Editing a nanobody against a copper(I)-binding protein

The starting design was a 119-residue nanobody modelled against a copper(I)-binding protein from Sulfuricellaceae. Nothing was measured in a lab, so all structures and outcomes here are computed predictions.

Target: MLCTLLFSGSNALAKSDNLTVSKAWVRATVPGQEVSGAFMDLTSKTNARLIKAESPVAEIVEIHSMSMQNGVMNMREIKELDLPAGKTIQLAPGGFHIMLINLSKQLKAGDSIPIKLTIKEAGNTDSVISIDAKVK

Starting nanobody: QVQLQESGGGLVQAGGSLRLSCAASGITISIALLAWYRQTPGKQRERIAIISFSDVAKYVDSVKGRFTISRDDAKNTMYLQMNSLIPEDTAVYYCNLQAVLGRNNKLFWGRGTQVTVSS

The predicted pose of the binder on its target:
């Protein structure tokens, strides 16, 4: 009968053997804006670290932490983000996040943005997972 | 209310140098992408430099090697060092901040400062 009911696009989900990425999204931009944030939940089966993020829509991609120092909010790039085994680490506005900088185009709600994550695991093994994040 | 105030413009002979400043109030620059634009009469504003949150800078080819964007978060001020100026650099220079915090992305502009390079 009707087969097109299942629209699975509301939350991005990607897996490797050890990493689950869920709830991935990117904030829409206004015309002329050249920066946006990417957000997601990360869960690793093993102790690991997120060490790099990339996207074809951005020339510069930074992994950020947020802190409040003397009543002033600060963003700082971090070289790696710990993913303790079995814990879900949220990348969210106001917390850890991925910043997409020098965007090649306006990001419009409904667009799908590819993001590549590089994860360093035990034994000096790097793994790469590609995800699609919905712009909202 | 966010305000951006450029200073340091003026008249300079070709080959000379200027340093532009953009002081921000009502927003901390540490949470924004920072850029310099310029505009000549009859043309659209051109983004000439950006600097990331980790001090990674990018430039258009016409200023690369001559201009340096920088920031001082403690003074809430960004800068554009302009060396080896040529008459084609004559323009109004604008500072620009792009913030991603809150519910809406926002762009903020300064009022501009004139740079005139005489031959």
């Amino acid at each position: 009968m009707l087969c097109t009911l299942l629209f699975s696009g509301s939350n991005a989900l990607a897996k490797s053997d050890n990493l689950t990425v869920s709830k991935a999204w990117v904030r829409a931009t206004v015309p002329g804006q050249e920066v946006s944030g990417a957000f997601m939940d990360l869960t690793s089966k093993t102790n690991a670290r997120l060490i790099k993020a990339e996207s074809p829509v951005a020339e510069i991609v930074e992994i950020h932490s947020m802190s409040m120092q003397n009543g002033v909010m600060n963003m700082r790039e971090i070289k790696e983000l710990d993913l303790p085994a079995g814990k879900t680490i949220q990348l969210a506005p106001g917390g850890f996040h991925i910043m997409l900088i020098n965007l090649s185009k306006q990001l419009k709600a409904g667009d799908s943005i590819p993001i590549k994550l590089t994860i360093k695991e035990a034994g000096n093994t790097d793994s790469v997972i590609s995800i699609d994040a919905k712009v909202k | 209310q966010v305000q951006l105030q450029e200073s340091g413009g003026g008249l300079v002979q070709a080959g000379g140098s200027l340093r532009l400043s953009c002081a921000a109030s009502g927003i901390t620059i540490s949470i924004a992408l920072l850029a310099w634009y310029r505009q000549t009469p009859g043309k659209q504003r051109e983004r000439i430099a950006i600097i990331s949150f980790s001090d990674v800078a990018k430039y258009v080819d016409s200023v690369k090697g001559r201009f340096t964007i920088s920031r001082d978060d403690a003074k809430n001020t960004m800068y554009l060092q302009m060396n080896s100026l040529i008459p084609e650099d004559t323009a109004v220079y604008y500072c620009n901040l792009q913030a991603v915090l809150g519910r809406n992305n926002k762009l903020f502009w300064g009022r501009g400062t004139q740079v005139t390079v005489s031959s």

Numbering runs sequentially along each chain, without an antibody scheme. CDR1 lay along target Val72 to Met75. CDR2 set Phe53 against target Val35, His64, Met75, Met99 and Ile101, and reached the acidic Glu59, Glu62 and Glu77. CDR3 followed target Arg27 to Ser36, while framework Arg47 paired with target Glu34. Each design was compared with the parent sequence, meaning the best so far.

1. Here L33F/L101A/G102T/R103T sharply lowered predicted binding. In CDR1, the bulkier Phe33 lost leucine's contact with target Glu34. In CDR3, Ala101 still met target Met75 and added His97, while both threonines made backbone hydrogen bonds to target Arg27. Elsewhere, binder Ser52 and Ser54 lost side-chain bonds to target Glu62, which may have outweighed those additions.

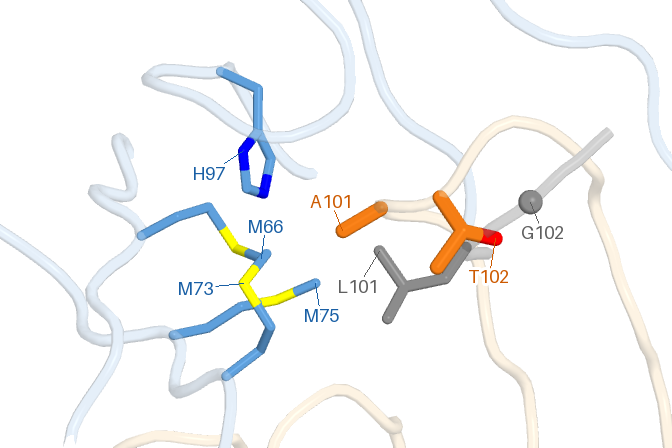
L101A/G102T near target Met66, Met73, Met75 and His97, with old side chains gray, new ones orange and target residues blue. These views use one predicted model apiece and draw its polar contacts as dashes; the text counts only contacts that most of the models share.

2. The S30A/I31V/F53L/S54V variant was predicted to be a much weaker binder than the parent sequence and could not be placed reliably. The edits removed hydroxyls that had bonded to target Met73 and Asn74 (from Ser30) and Glu62 and Glu77 (from Ser54). They also shrank both side chains touching target Met75 from CDR1 and CDR2. Any of these could have mattered.

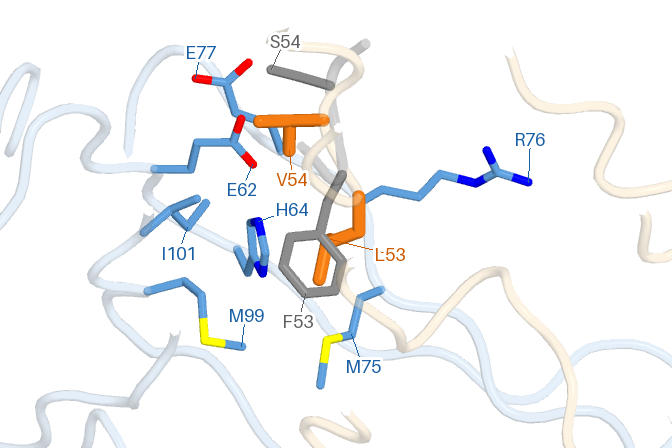
F53L/S54V laid onto the earlier design's pose, near target Glu62, His64, Met75, Met99 and Ile101.

3. The design carrying F53Y/V56M/K58N/V100L fell far below the parent sequence in predicted binding. Its position on the target was uncertain. Judging from the old contacts, Tyr53 may have brought a hydroxyl into a mostly greasy patch, and neutral Asn58 could not replace lysine's salt bridge to target Glu59. Both valines, previously against target Ile60 and Val35, also grew.

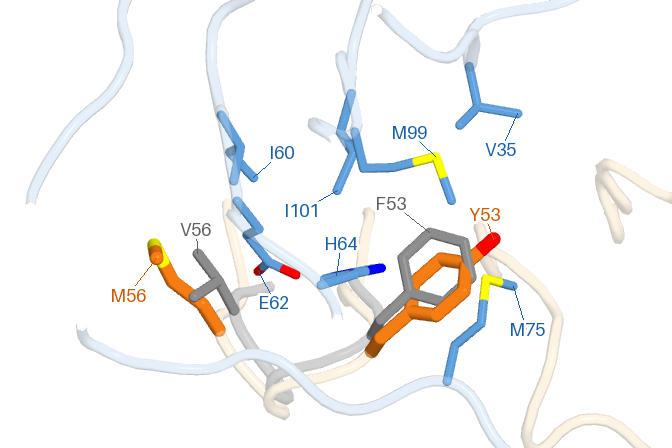
F53Y/V56M near target Val35, Ile60, Glu62, His64, Met75, Met99 and Ile101.

4. With I50L/V56A, predicted binding held about steady, and the parent sequence stayed. In CDR2, Leu50 rested against target Asn102 as isoleucine had, while the shorter Ala56 only grazed target Ile60. That valine contact seemed to contribute little.

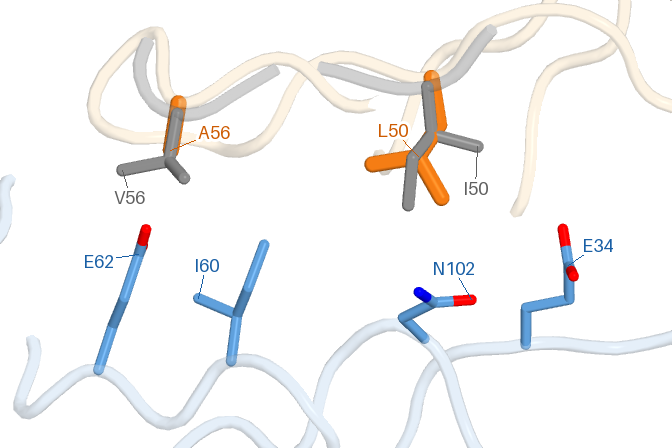
I50L/V56A near target Glu34, Ile60, Glu62 and Asn102.

5. Here T28S/S52T/K58R/L107I raised predicted binding, and this design became the parent sequence. Thr52 kept the hydrogen bond to target Glu62, with an extra methyl that may have suited neighbouring Ile60 and Ile101. Arg58 preserved the salt bridge to target Glu59. Ser28 in CDR1 loosened from target Val72, and Ile107 in CDR3 kept target Val30 and Gln33 but left Gly32. Binder Val100 also reached target Met99. No single edit could be credited.

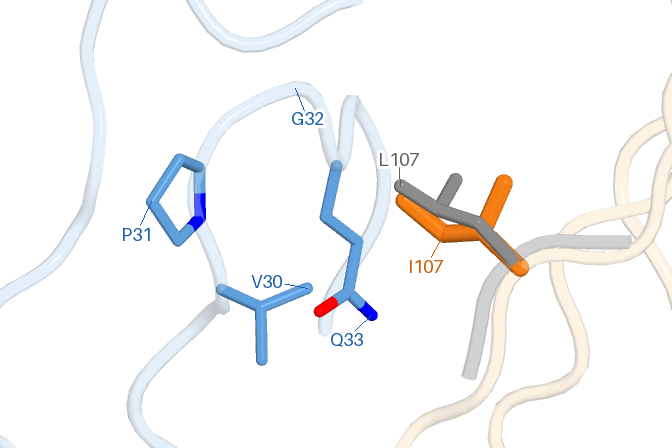
L107I beside target Val30, Pro31, Gly32 and Gln33.

6. The Q98R/N105D variant was a far weaker binder in the prediction, with no dependable placement. Both CDR3 amides had hydrogen-bonded to the target backbone, Gln98 at Glu34 and Asn105 at Ala28. Aspartate cannot donate such a bond, and arginine may have been too long, despite target Arg27 and Glu34 offering opposite charges nearby.

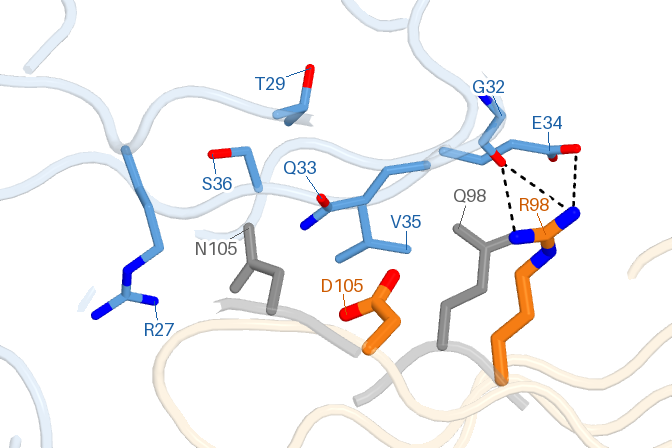
Q98R/N105D near target Arg27, Gln33, Glu34, Val35 and Ser36.

7. Carrying F53I/R58Y, the next design was predicted to underperform the parent sequence by a wide margin. Its binding geometry was unresolved. The edits removed both the ring spanning the target's hydrophobic patch and the charge paired with target Glu59, so their costs could not be separated.

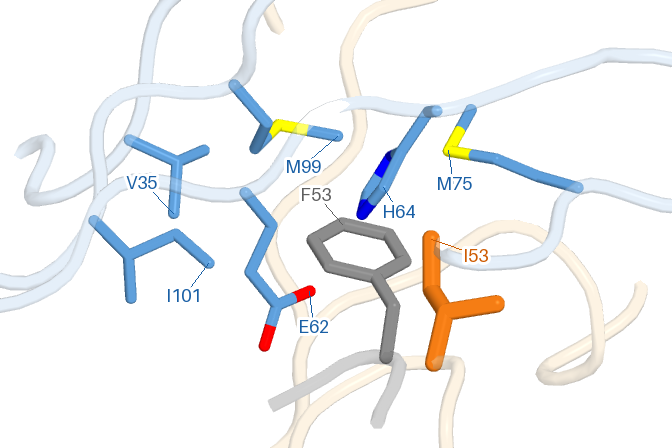
F53I near target Val35, Glu62, His64, Met75, Met99 and Ile101.

8. With S28Y/V100F, predicted binding deteriorated. Tyr28 settled against target Val72, and Phe100 spread onto target Ser36, Gly37 and Phe39. However, position 100 lost its contact with target Val35 and its backbone bond to Arg27, and binder Leu101 left target Met75. The ring may have displaced CDR3.

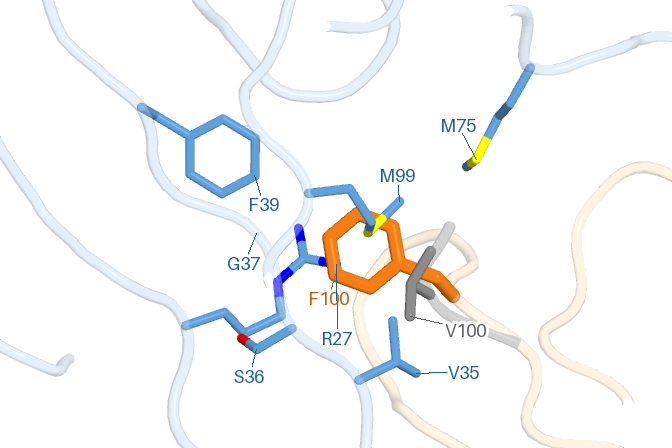
V100F among target Arg27, Val35, Ser36, Gly37, Phe39, Met75 and Met99.

9. Here S28A/L33R/T52H/I107V greatly lowered predicted binding. Arg33 formed a salt bridge with target Glu34 but left Ile101, while framework Arg47 and CDR2 Ile50 lost their hold on target Asn102. The new arginine may have crowded that corner. His52 still bonded to target Glu62, Val107 no longer reached target Val30, and Ala28 remained marginal.

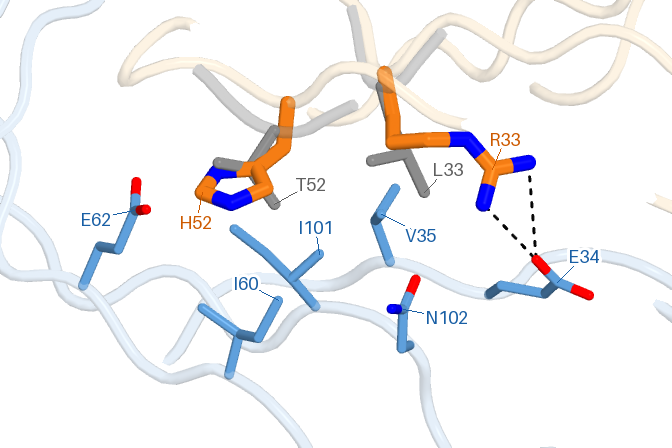
T52H/L33R near target Glu34, Val35, Ile60, Glu62, Ile101 and Asn102.

10. The S28H/I31P variant was predicted to bind more weakly than the parent sequence. His28 found no lasting partner, and although Pro31 still touched target Met75, binder Ser30 sat less snugly against target Asn74. Proline's constrained backbone may have reshaped CDR1.

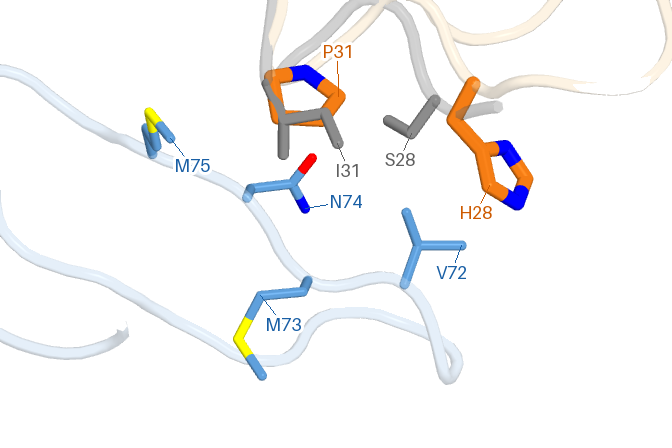
I31P/S28H beside target Val72, Met73, Asn74 and Met75.

11. The design with I31T/S54M trailed the parent sequence badly in predicted binding. Thr31 touched target Met73 instead of Met75, and binder Ser30 let go of target Asn74. Met54 lay against target Glu62, Arg76 and Glu77 without serine's hydrogen bonds, plausibly a poor place for a long nonpolar side chain.

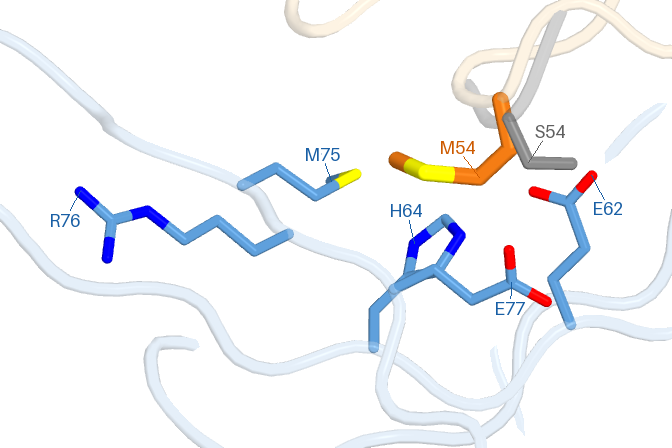
S54M near target Glu62, His64, Met75, Arg76 and Glu77.

12. With S28R/S54G/G102V/N105A, predicted binding was about unchanged, so the edits were not kept. Arg28 leaned on target Val72, while Gly54 and Val102 used their backbones to bond to target Glu62 and Arg27, respectively. Ala105 gave up asparagine's bonds to target Ala28 and Gln33. Either those were dispensable or other edits offset the loss.

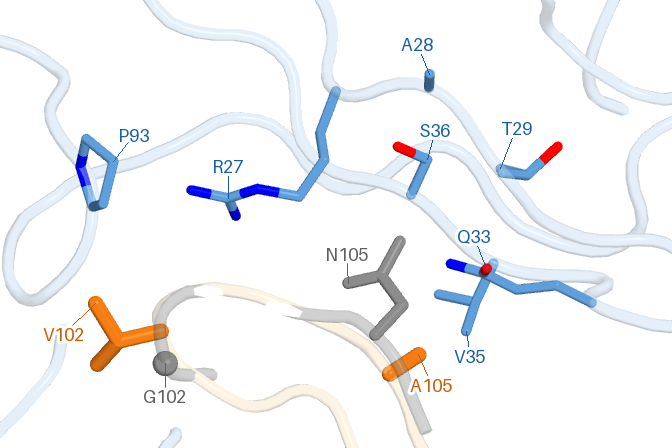
N105A/G102V near target Arg27, Ala28, Gln33, Ser36 and Pro93.

13. Here S54G/G102Q raised predicted binding, giving a new parent sequence. Gly54 gave up target Glu77 but held Glu62 through its backbone, and Gln102 kept the backbone bond to target Arg27. Binder Val56 regained target Ile60, Asn105 bonded to target Ser36, and Leu101 took over Val100's bond to target Arg27. The gain may have come from both loops settling differently.

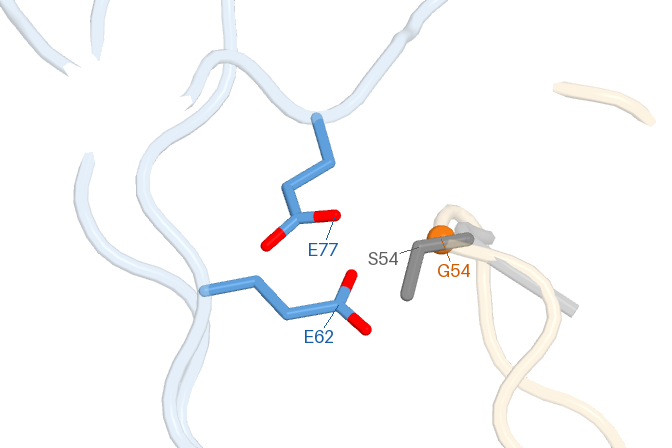
S54G beside target Glu62 and Glu77.

14. The Q98H/R103K variant came out as a weaker predicted binder than the parent sequence. His98 kept the bond to the backbone of target Glu34 but lost the one to its side chain, and binder Val100 shifted from target Val35 to Met75. Lys103, like arginine, only brushed target Arg27, which suggested, without proving, that position 98 mattered more.

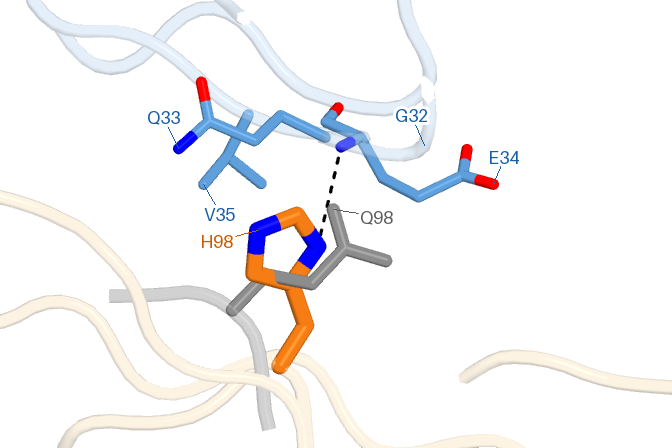
Q98H beside target Gly32, Gln33, Glu34 and Val35.

15. Carrying T52S/K106G, this design underperformed the parent sequence in predicted binding. Ser52 still bonded to target Glu62, but both it and binder Arg58 lost target Ile60, consistent with threonine's methyl being useful. Lys106 had hardly met the target, yet with glycine there, neighbouring Asn105 lost its bond to target Ser36, perhaps through added flexibility.

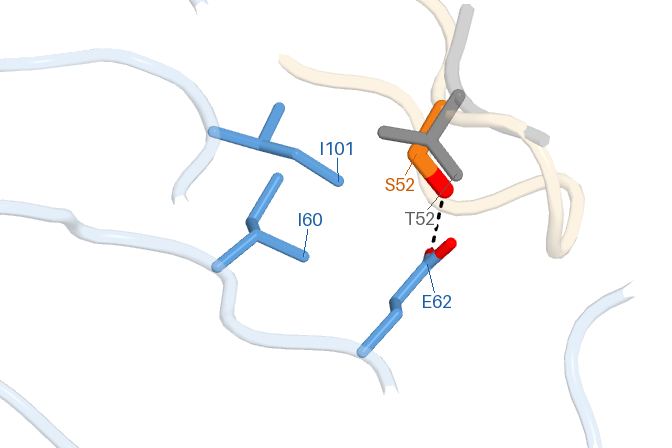
T52S beside target Ile60, Glu62 and Ile101.

16. With S28N/G54S/Q102L/I107L, predicted binding declined. Asn28 added hydrogen bonds to target Met73 and Asn74, Ser54 recovered target Glu77, and Leu102 kept the backbone bond to target Arg27. Meanwhile, Leu107 traded target Val30 for Gly32, binder Val56 left target Ile60, and Asn105 left target Ser36. These mixed changes did not clearly explain the drop.

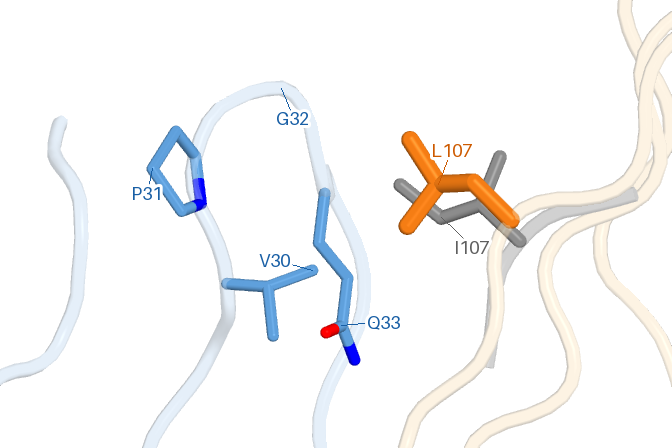
I107L beside target Val30, Pro31, Gly32 and Gln33.

The best overall was design 13, carrying T28S/S52T/S54G/K58R/G102Q/L107I. It was predicted to bind far better than the start, with a confidently modelled interface.

Final nanobody: QVQLQESGGGLVQAGGSLRLSCAASGISISIALLAWYRQTPGKQRERIAIITFGDVARYVDSVKGRFTISRDDAKNTMYLQMNSLIPEDTAVYYCNLQAVLQRNNKIFWGRGTQVTVSS

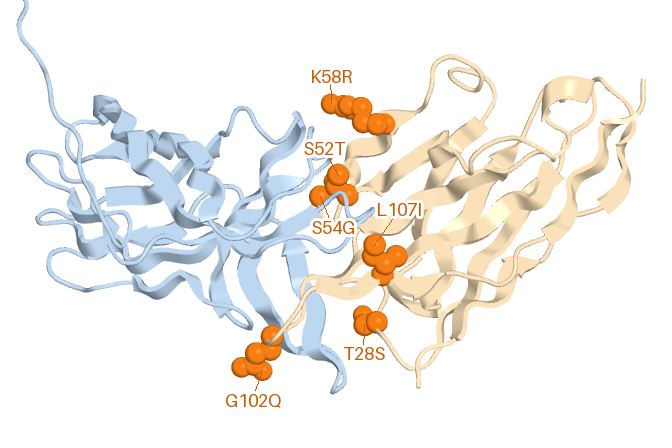
The final complex, with the target pale blue, the binder pale orange and side chains that differ from the start as orange spheres.

The predictions favored hydrophobic cover for target Val35, Met75, Met99 and Ile101, supplied by binder Phe53 with Ile31, Leu33 and Val100. Every design that changed one of these fared worse, though always alongside other edits. At the target's acidic edge, they favored threonine at binder position 52, glycine at 54 and a positive side chain at 58. Binder Ser30 held target Asn74, while Arg47 and Gln98 held target Glu34. Along the target loop, the favored arrangement used Ile107 against Val30 and CDR3 backbone bonds to Arg27, which survived various side chains at position 102.

The predictions argued against extra bulk at binder positions 33, 54 and 100, and against replacing Phe53 or Gln98. They also cautioned against adding a salt bridge or hydrogen bond at the expense of neighbouring contacts.